The starting design is a 93-residue minibinder set against GDP-D-glucose phosphorylase 1 from leafhoppers (Cicadellidae). Nothing here was measured: both the structures and the effects on binding are computed predictions.

Target sequence: MTSIYEYSEADFVYITQWNSDEMTHFDELVKNKWHTMHEEGGYFRYRLKMDGSKVLPGKYKYLAQLNLNRALHRRKPIDMQSMQQKFDKHIFNFTKMDKREILFEILNKNRQHKGNYFAINVSPLELGHCLFLPAMYSCLPQVVTADGLLAAIELFLLTKSPAVRMGFNGLCAHASINHLHFHFFHLQQQMLLETVEVEHLAGPCYMLLSFPSQGFVFQLSIHTDIQEFVGNVFKLVSFLQDNEKPHNIFITRGSSFQEKSPNSVRDHVRVYIWARKPACEAKEDAMFYPALCEMFGQLLFRKREDYETVTEEVIANIMTDLTKEPFQSVVDQVRRMFQNS

Starting binder: SVEEVIERFARGLLEIKSEAIRRYGGKLSEEEKAEALEEFFEKNPDVEEYFDREELKEEGSRILDFLFKHPISLRDLESLLEGFYDMQRMRRR

A model of the two together, with the target as the first chain:
């Protein structure tokens, strides 16, 4: 019934180039399947149409976008009561979705079958927006697991597209569904955070301090292998979860931490992690819901008036208020966590 | 033309909101929304040449709920309805 996409480490792409239009087999398959479902119709909640997009003047290069159809039609979020909220089989979860929304099951040839699925997002940000659903039938809450994170990173390594990003919204960090999932989407714009300098904290852990959303950053290529990289990222993420610190995760490619080249064409895998203040429900009067995209500098507006009038200063104040204290509350513990790495 | 029908429906939605403000203080019950939308369709039967009546009624109700929370210009309403028309047409292919 559901087709299987099998991969191995031989399929991994570690380094990409922003201006390359090369595609892997995985890239081609996802594009073709997604477009076929889009042309068949009946699966998506709205016609994907960007109503506005601009880079705000200033030093942070915030990308503001307006999508009124998405604001009107997106799935109503499920209320989140705490970071310890358990999976509830009686409310919407991905085991209840139309199975035709699943593009394929994803299987690492060299690992035991885990039931990992790759599906369209019926409320897409852009053409090709998908969800990665690790161990979907194990019905895990929206809490990162070591196996789920490893599978997500391996999935990200299957693409050559520099536009592809992945991310995760935790409980009380604007996750809308309490069932383990990662976003997989395309952003046809290089973002400031992919090239901005980061500051070393300890071992493999770096800090993003020159942006209003202050957080932690890891780079795959400075690790021995994928398992070490995922282990270090998970060590931080599990610490945040265990200490009830809401968080968002962003996976992309960007300039190497260790190379200073103004014209570098080599983009390395980076993972960003932000601790932030809790947000257990969407507020009707908010300009945007600060989640993984907003932490990274892509602002998804719901109202034209906000989109047209907002300034960098307003956004920077919001993001600073959201992240500065949570970041400071954990930074010394995170430093100790990695001092002997 | 579909463009004329879309504009007329968008104007109709704005008029329904304006009337709700005058008569009900800016809110409509589900019954009041349904009645207002049915009145629009009675006065504009050509709309059904381009849209499925029940699907457009559901979309109109959803847009009205959004309008009471978020001001939307005529231009943006037309854009939303153009997107809705495109989605209906894709399903019928």
């Amino acid at each position: 019934m559901t087709s299987i996409y099998e991969y191995s480490e031989a399929d991994f792409v570690y380094i990409t180039q922003w201006n390359s239009d090369e595609m892997t087999h995985f890239d081609e398959l996802v594009k073709n399947k997604w477009h076929t479902m889009h042309e068949e119709g009946g699966y998506f909640r709205y016609r994907l149409k960007m109503d506005g997009s601009k880079v705000l003047p200033g030093k942070y290069k915030y990308l503001a976008q307006l999508n009124l159809n998405r604001a009107l039609h997106r799935r109503k979020p499920i209320d989140m009561q705490s970071m310890q909220q358990k999976f509830d089989k009686h409310i919407f979860n991905f085991t209840k979705m139309d199975k035709r929304e699943i593009l394929f099951e994803i299987l690492n040839k060299n690992r035991q079958h885990k039931g990992n699925y790759f599906a369209i997002n019926v409320s897409p940000l852009e053409l090709g927006h998908c969800l990665f659903l690790p161990a979907m039938y194990s019905c895990l809450p929206q809490v990162v697991t070591a196996d789920g994170l490893l599978a997500a990173i391996e999935l990200f390594l299957l693409t050559k597209s520099p536009a592809v990003r992945m991310g995760f919204n935790g409980l009380c960090a604007h996750a809308s569904i309490n069932h383990l999932h990662f976003h997989f989407f395309h952003l046809q714009q290089q973002m400031l955070l992919e090239t901005v300098e980061v500051e070393h904290l300890a071992g493999p852990c770096y800090m993003l301090l020159s942006f209003p959303s202050q957080g932690f950053v890891f780079q795959l290529s400075i690790h021995t292998d994928i398992q070490e990289f995922v282990g270090n990222v998970f060590k931080l993420v599990s610490f945040l979860q265990d200490n009830e610190k809401p968080h968002n995760i962003f996976i992309t490619r960007g300039s190497s931490f260790q190379e200073k080249s103004p014209n570098s064409v080599r983009d390395h895998v980076r993972v960003y992690i932000w601790a932030r203040k809790p947000a257990c429900e969407a507020k009707e009067d908010a300009m945007f819901y600060p989640a993984l995209c907003e932490m990274f500098g892509q602002l998804l507006f719901r109202k034209r008036e906000d989109y047209e009038t907002v300034t960098e200063e307003v956004i920077a104040n919001i993001m600073t208020d959201l992240t500065k204290e949570p970041f400071q509350s954990v930074v010394d513990q995170v430093r100790r966590m990695f001092q002997n790495s | 033309s579909v463009e004329e029908v879309i504009e007329r429906f968008a104007r109709g939605l704005l008029e329904i909101k304006s009337e709700a403000i005058r008569r009900y203080g800016g809110k409509l019950s589900e019954e009041e929304k349904a009645e207002a939308l049915e009145e629009f369709f009675e006065k504009n039967p050509d709309v059904e040449e381009y849209f499925d009546r029940e699907e457009l009624k559901e979309e109109g109700s959803r847009i009205l709920d959004f309008l009471f929370k978020h001001p939307i210009s005529l231009r943006d309403l037309e854009s939303l309805l153009e997107g809705f028309y495109d989605m209906q047409r894709m399903r019928r292919r």

The binder leans on the target mainly through helix 6. Its L80 rests against target L68, N69 and L72, and its M87 against target F44, Y46 and R47, while its D76 and E82 form salt bridges with target R304 and K49. From helix 5 and nearby loops, binder E59, R62 and F66 meet the target stretch from A71 to H73.

The first variant carries I63F, and its predicted binding is far worse than that of the running best, for now the starting design. Binder I63, in helix 5, only grazes target L72. With phenylalanine the binder cannot be placed reliably, perhaps because the ring needs more room than the site offers.

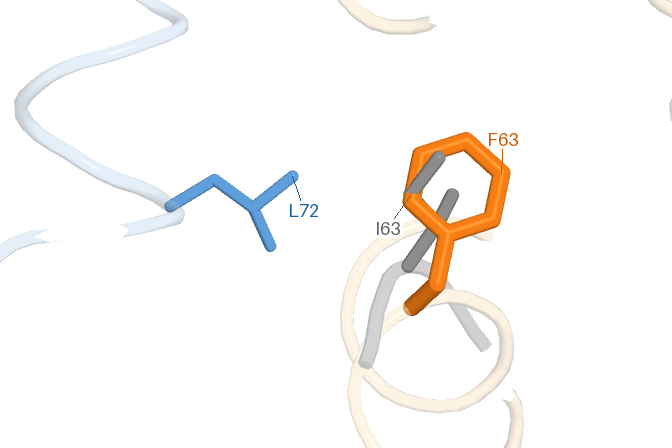
I63F beside target L72, with the old side chain in gray, the new one in orange and the target in blue. Here and below, any dashes link polar atoms that lie close in one sampled model; only those that persist from model to model count as bonds in the text.

With E59D, the binder is expected to hold the target far less firmly. Its loop residue E59 lies against target H73 and hydrogen bonds to it. Aspartate keeps the charge but is one carbon shorter, so lost reach may explain why no clear binding arrangement emerges.

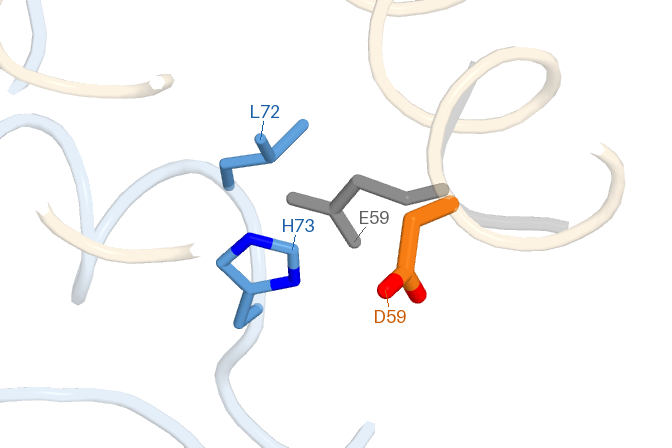
E59D with target L72 and H73.

The R62Y+F66A+L80V combination decreases modelled affinity. All three original side chains touch target L72, and the variant's placement is uncertain. Shrinking F66 and L80 plausibly strips hydrophobic cover from that leucine, though no single replacement can be blamed.

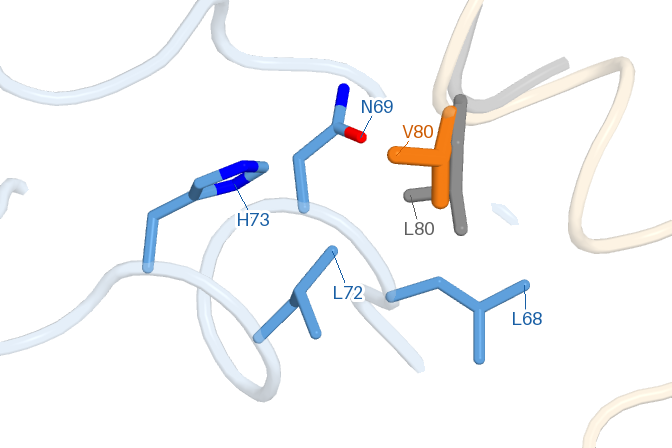
L80V among target L68, N69, L72 and H73.

For F66I+H70D+P71Y, the affinity prediction is a steep decline from the running best. Binder F66 normally covers target A71 and L72, while in the following loop H70 meets target K303 and P71 brushes target E305. The variant has no dependable pose, so there is no telling whether its new aspartate pairs with the lysine.

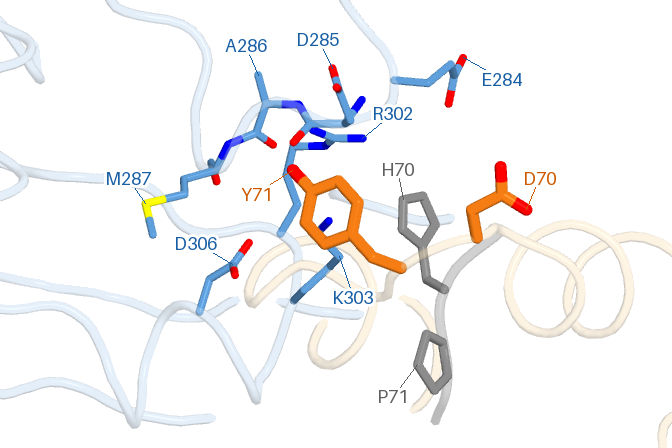
H70D+P71Y laid onto the earlier design's pose, near target E284, R302 and K303.

Predicted binding after F66I alone is much weaker. This replacement is enough to unsettle the complex without either loop change. Isoleucine is still hydrophobic, which suggests that target A71 and L72 suit the broad face of a ring better than a smaller, branched side chain.

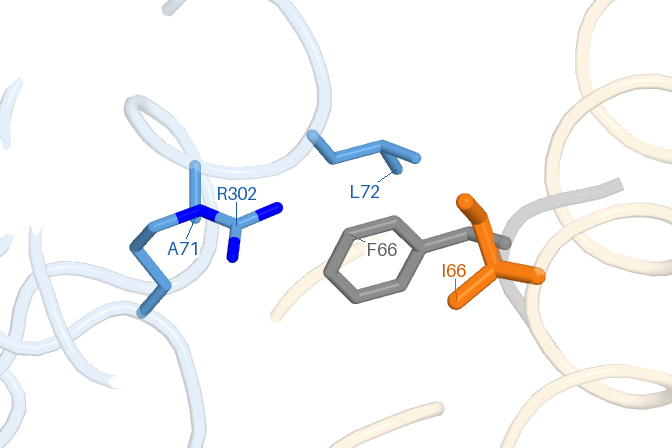
F66I with target A71, L72 and R302.

After D86E, computed binding is better than that of the running best. The aspartate in helix 6 already touches target R47. Glutamate keeps that contact and adds a salt bridge, probably because its extra carbon brings the charges together. A backbone hydrogen bond also appears between binder S79 and target R47. D86E is carried forward.

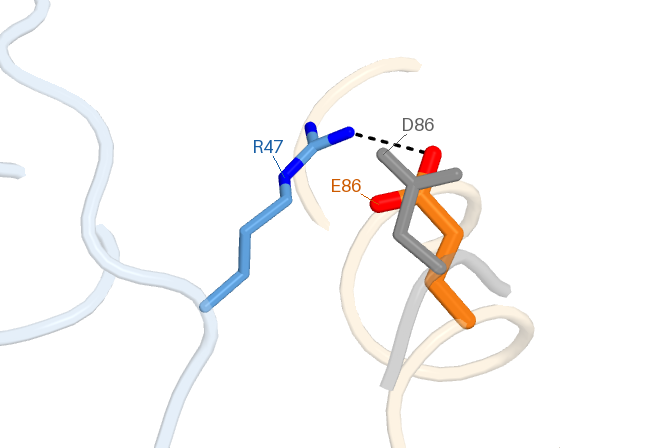
D86E beside target R47.

With M90W, the binder is predicted to grip less firmly. Its M90, in helix 6, sits against target G41, and tryptophan extends that contact to target E39 and R47. However, the backbone hydrogen bond between binder S79 and target R47 disappears. The bulky ring may disturb the arginine, and touching more residues need not mean fitting better.

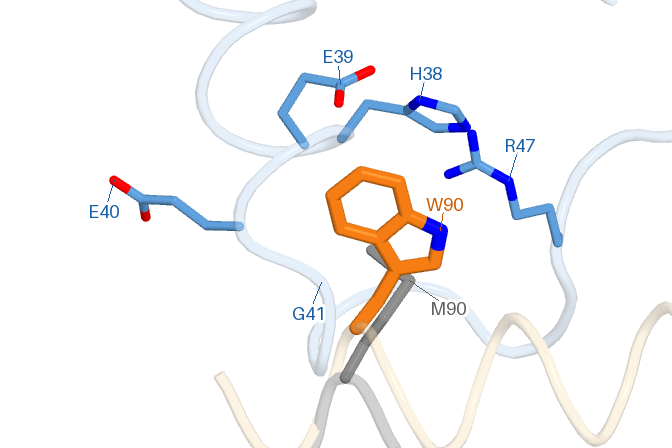
M90W near target E39, G41 and R47.

The R62E+H70E+M90W combination sharply decreases expected affinity, leaving no reliable pose. Besides the tryptophan, it puts acids where binder R62 meets target L72 and H73 and where binder H70 meets target K303. The loss exceeds that from M90W alone, suggesting that one or both glutamates add to the cost.

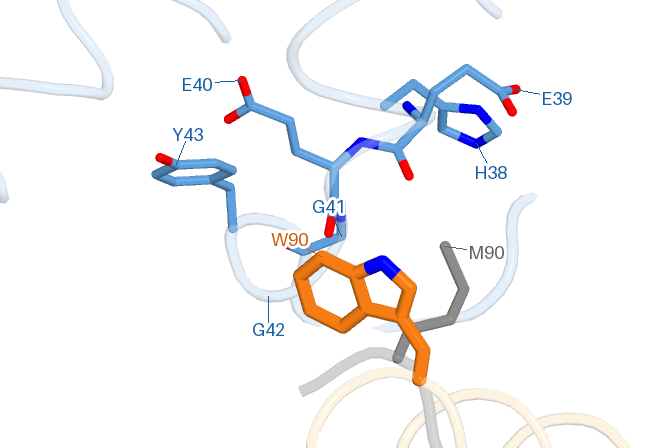
M90W laid onto the earlier design's pose, beside target H38 through Y43.

For F66S+H70E+M90L, modelled affinity shows a decline from the running best. Serine removes the ring covering target A71 and L72, while the other replacements alter the partners of target K303 and G41. The ring is a reasonable suspect, but the variant's position is too uncertain to separate the effects.

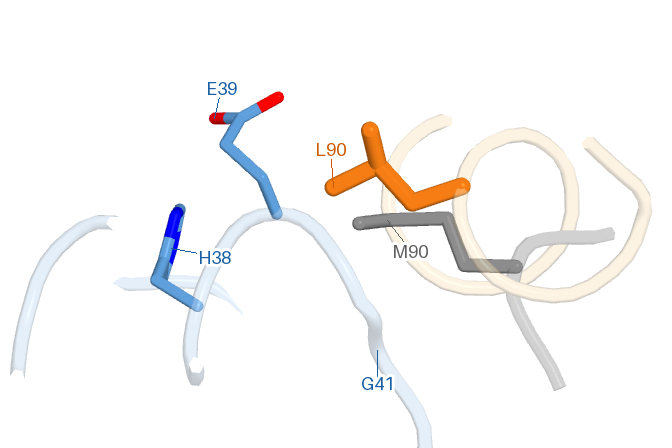
M90L with target H38, E39 and G41.

Binding after I63V+F66D+L80I is predicted to be far weaker. In the running best, all three binder residues nestle against target L72. Trimming one, charging another and reshaping the third leaves no convincing complex, as might be expected when an acid enters a hydrophobic cluster.

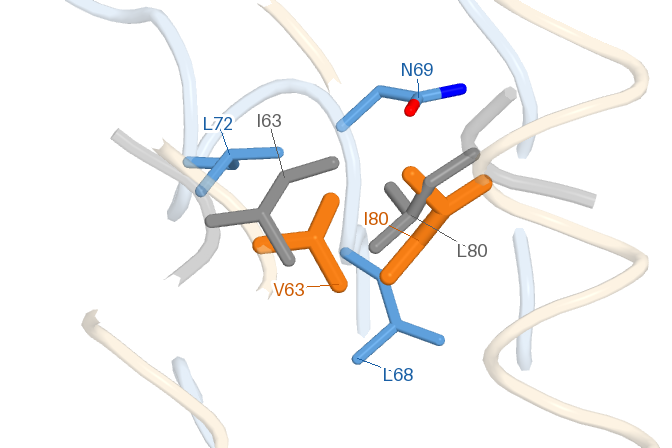
L80I+I63V around target L68, N69 and L72.

After E59N, computed binding is far worse than that of the running best. Asparagine could in principle inherit the hydrogen bond to target H73, but the binder finds no settled position. Like aspartate, it is shorter than glutamate, which again points to reach.

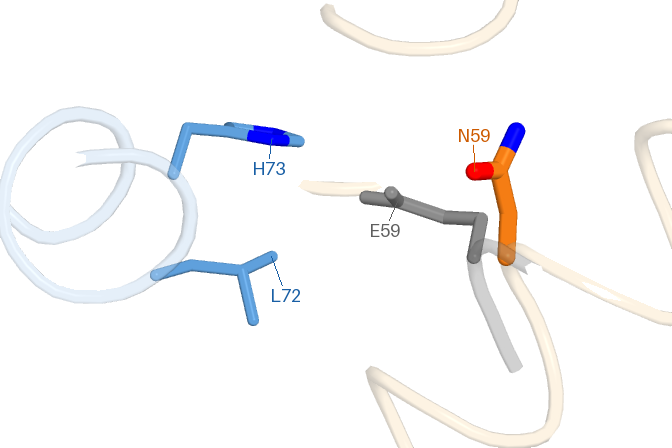
E59N with target L72 and H73.

With E59L+S79Q+R92H, the modelled hold on the target is much looser. Leucine cannot make E59's side-chain hydrogen bond to target H73, and glutamine enlarges binder S79, which bonds to target R47 and K49. Binder R92 has no consistent partner to lose. Without a trustworthy pose, the contributions remain unresolved.

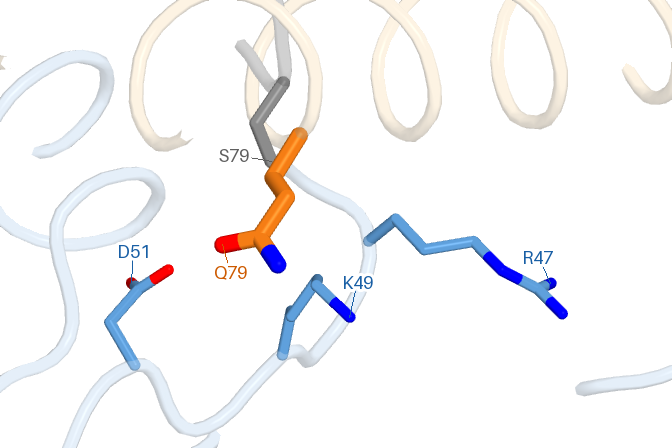
S79Q near target R47, K49 and D51.

On its own, S79H decreases predicted affinity. Serine's hydrogen bonds with target R47 and K49 give way to an uncertain placement. A small hydroxyl probably fits beside these long, basic side chains more easily than a ring does.

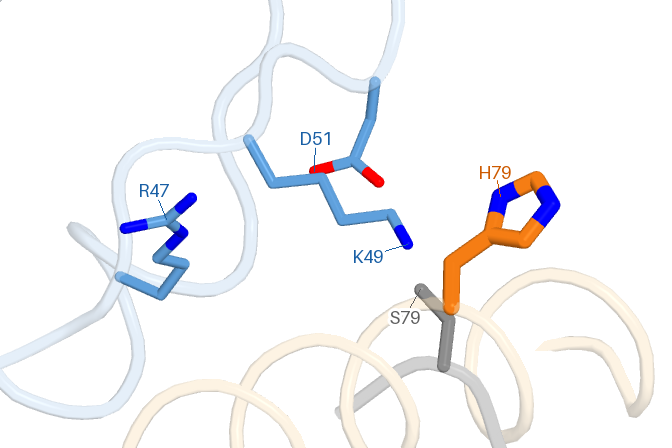
S79H near target R47, K49 and D51.

For G83S+F84E, the affinity prediction is a large improvement over the running best. Binder G83 hardly reaches target R47, whereas serine lies against it and hydrogen bonds to target N69. Binder position 84 makes no lasting target contact before or after. The binder gives up the S79 backbone bond with target R47 and the M87 contact with target F44.

Serine offers the visible explanation, but exchanging a hydrophobic ring for glutamate may also help helix 6, and neither is tested alone. Both join D86E in the running best.

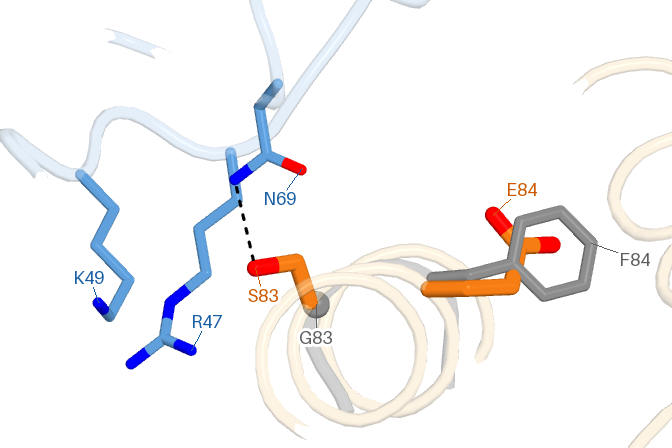
G83S+F84E with target R47, K49 and N69.

Expected binding after D76E+L80T+E86L is much weaker, with no secure pose. These helix 6 replacements lengthen the acid paired with target R304, put a polar group against target L68 and L72, and remove the negative charge beside target R47. Any of them could contribute.

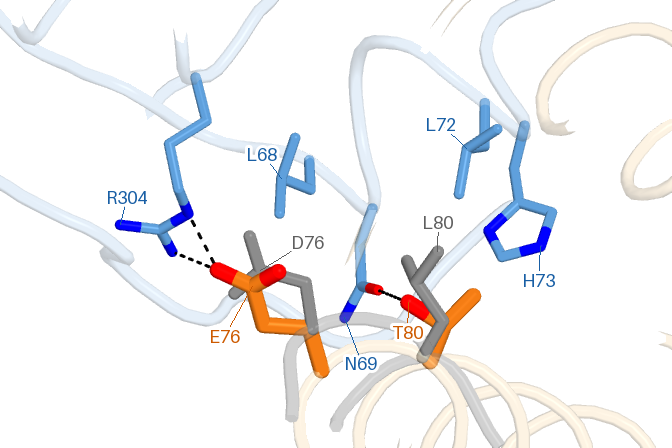
D76E+L80T near target L68, N69, L72 and R304.

After R62N+H70E, predicted binding is far worse than that of the running best. Binder E70 keeps histidine's contact with target K303 and adds a salt bridge. But N62 only skims target L72, where arginine lay against both L72 and H73. Binder E59 also loses target H73, and binder M90 loses target G41. The new charge pair apparently cannot offset these losses.

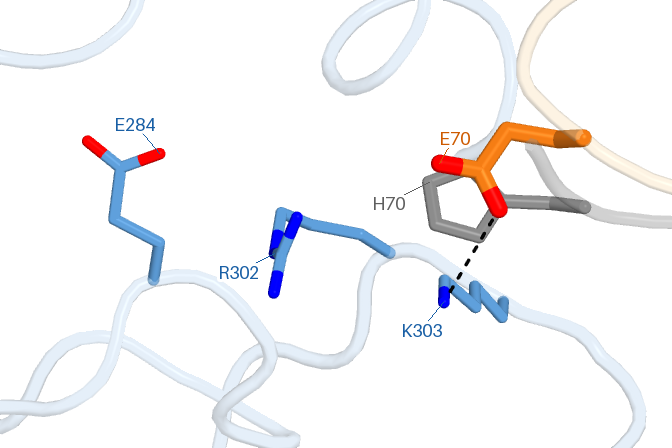
H70E with target E284, R302 and K303.

With R62N+K69Y+H70N, the binder is predicted to hold the target more firmly. Binder position 69 trades lysine's salt bridge with target E284 for a tyrosine that lies along target R302 and K303 and hydrogen bonds to R302. Binder N70 stays against target K303 and bonds to the backbone of target R302.

Again binder N62 only skims target L72, and binder E59 lets go of target H73. This time the binder shifts: its S61 meets that histidine, and its E84 hydrogen bonds to it while touching target L72. These new contacts may compensate, although no replacement earns the credit alone. All three are kept.

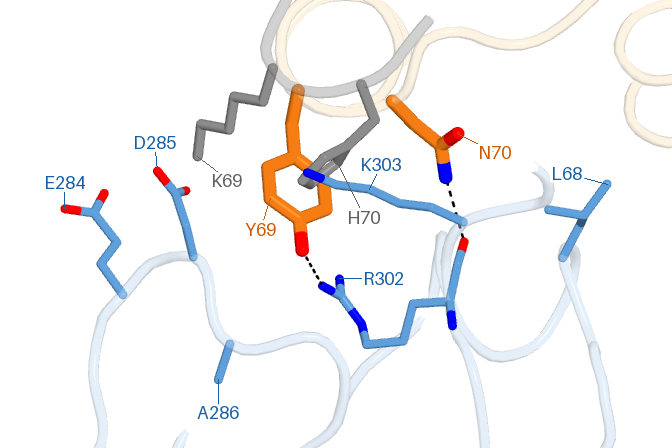
K69Y+H70N near target E284, R302 and K303.

The overall best is therefore R62N+K69Y+H70N+G83S+F84E+D86E. Its interface is modelled with confidence, and its predicted binding is far better than that of the starting design.

Final binder: SVEEVIERFARGLLEIKSEAIRRYGGKLSEEEKAEALEEFFEKNPDVEEYFDREELKEEGSNILDFLFYNPISLRDLESLLESEYEMQRMRRR

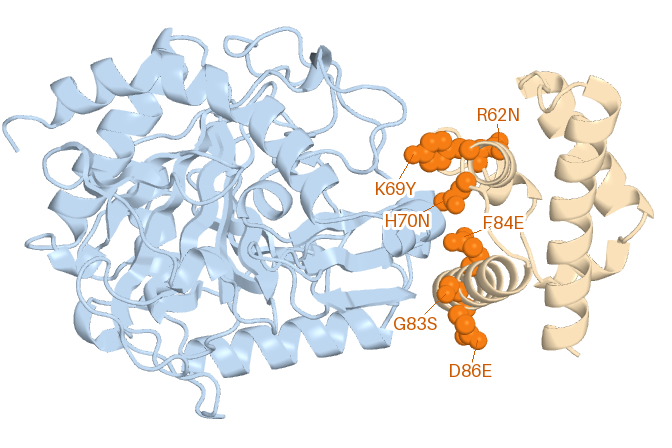
The final complex, with the target in pale blue, the binder in pale orange and the side chains that differ from the start as orange spheres.

For this target, the predictions favor a hydrophobic cluster around its L72, supplied by binder I63, F66 and L80. Every variant that alters this cluster fares worse, even with another hydrophobic residue. Near target R47 and K49, they favor small polar residues at binder positions 79 and 83, with methionines retained at 87 and 90. Glutamate at binder position 86 helps when introduced, though its salt bridge does not persist in the final interface.

Around target R302 to R304, the favored binder combination is an aromatic hydrogen bond partner at 69, a neutral amide at 70 and aspartate at 76. Target H73 appears to want a glutamate within reach, first binder E59 and later E84. The predictions argue against leaving that histidine without a partner, adding bulky rings at binder positions 63, 79 or 90, or counting on one new salt bridge to repay lost packing.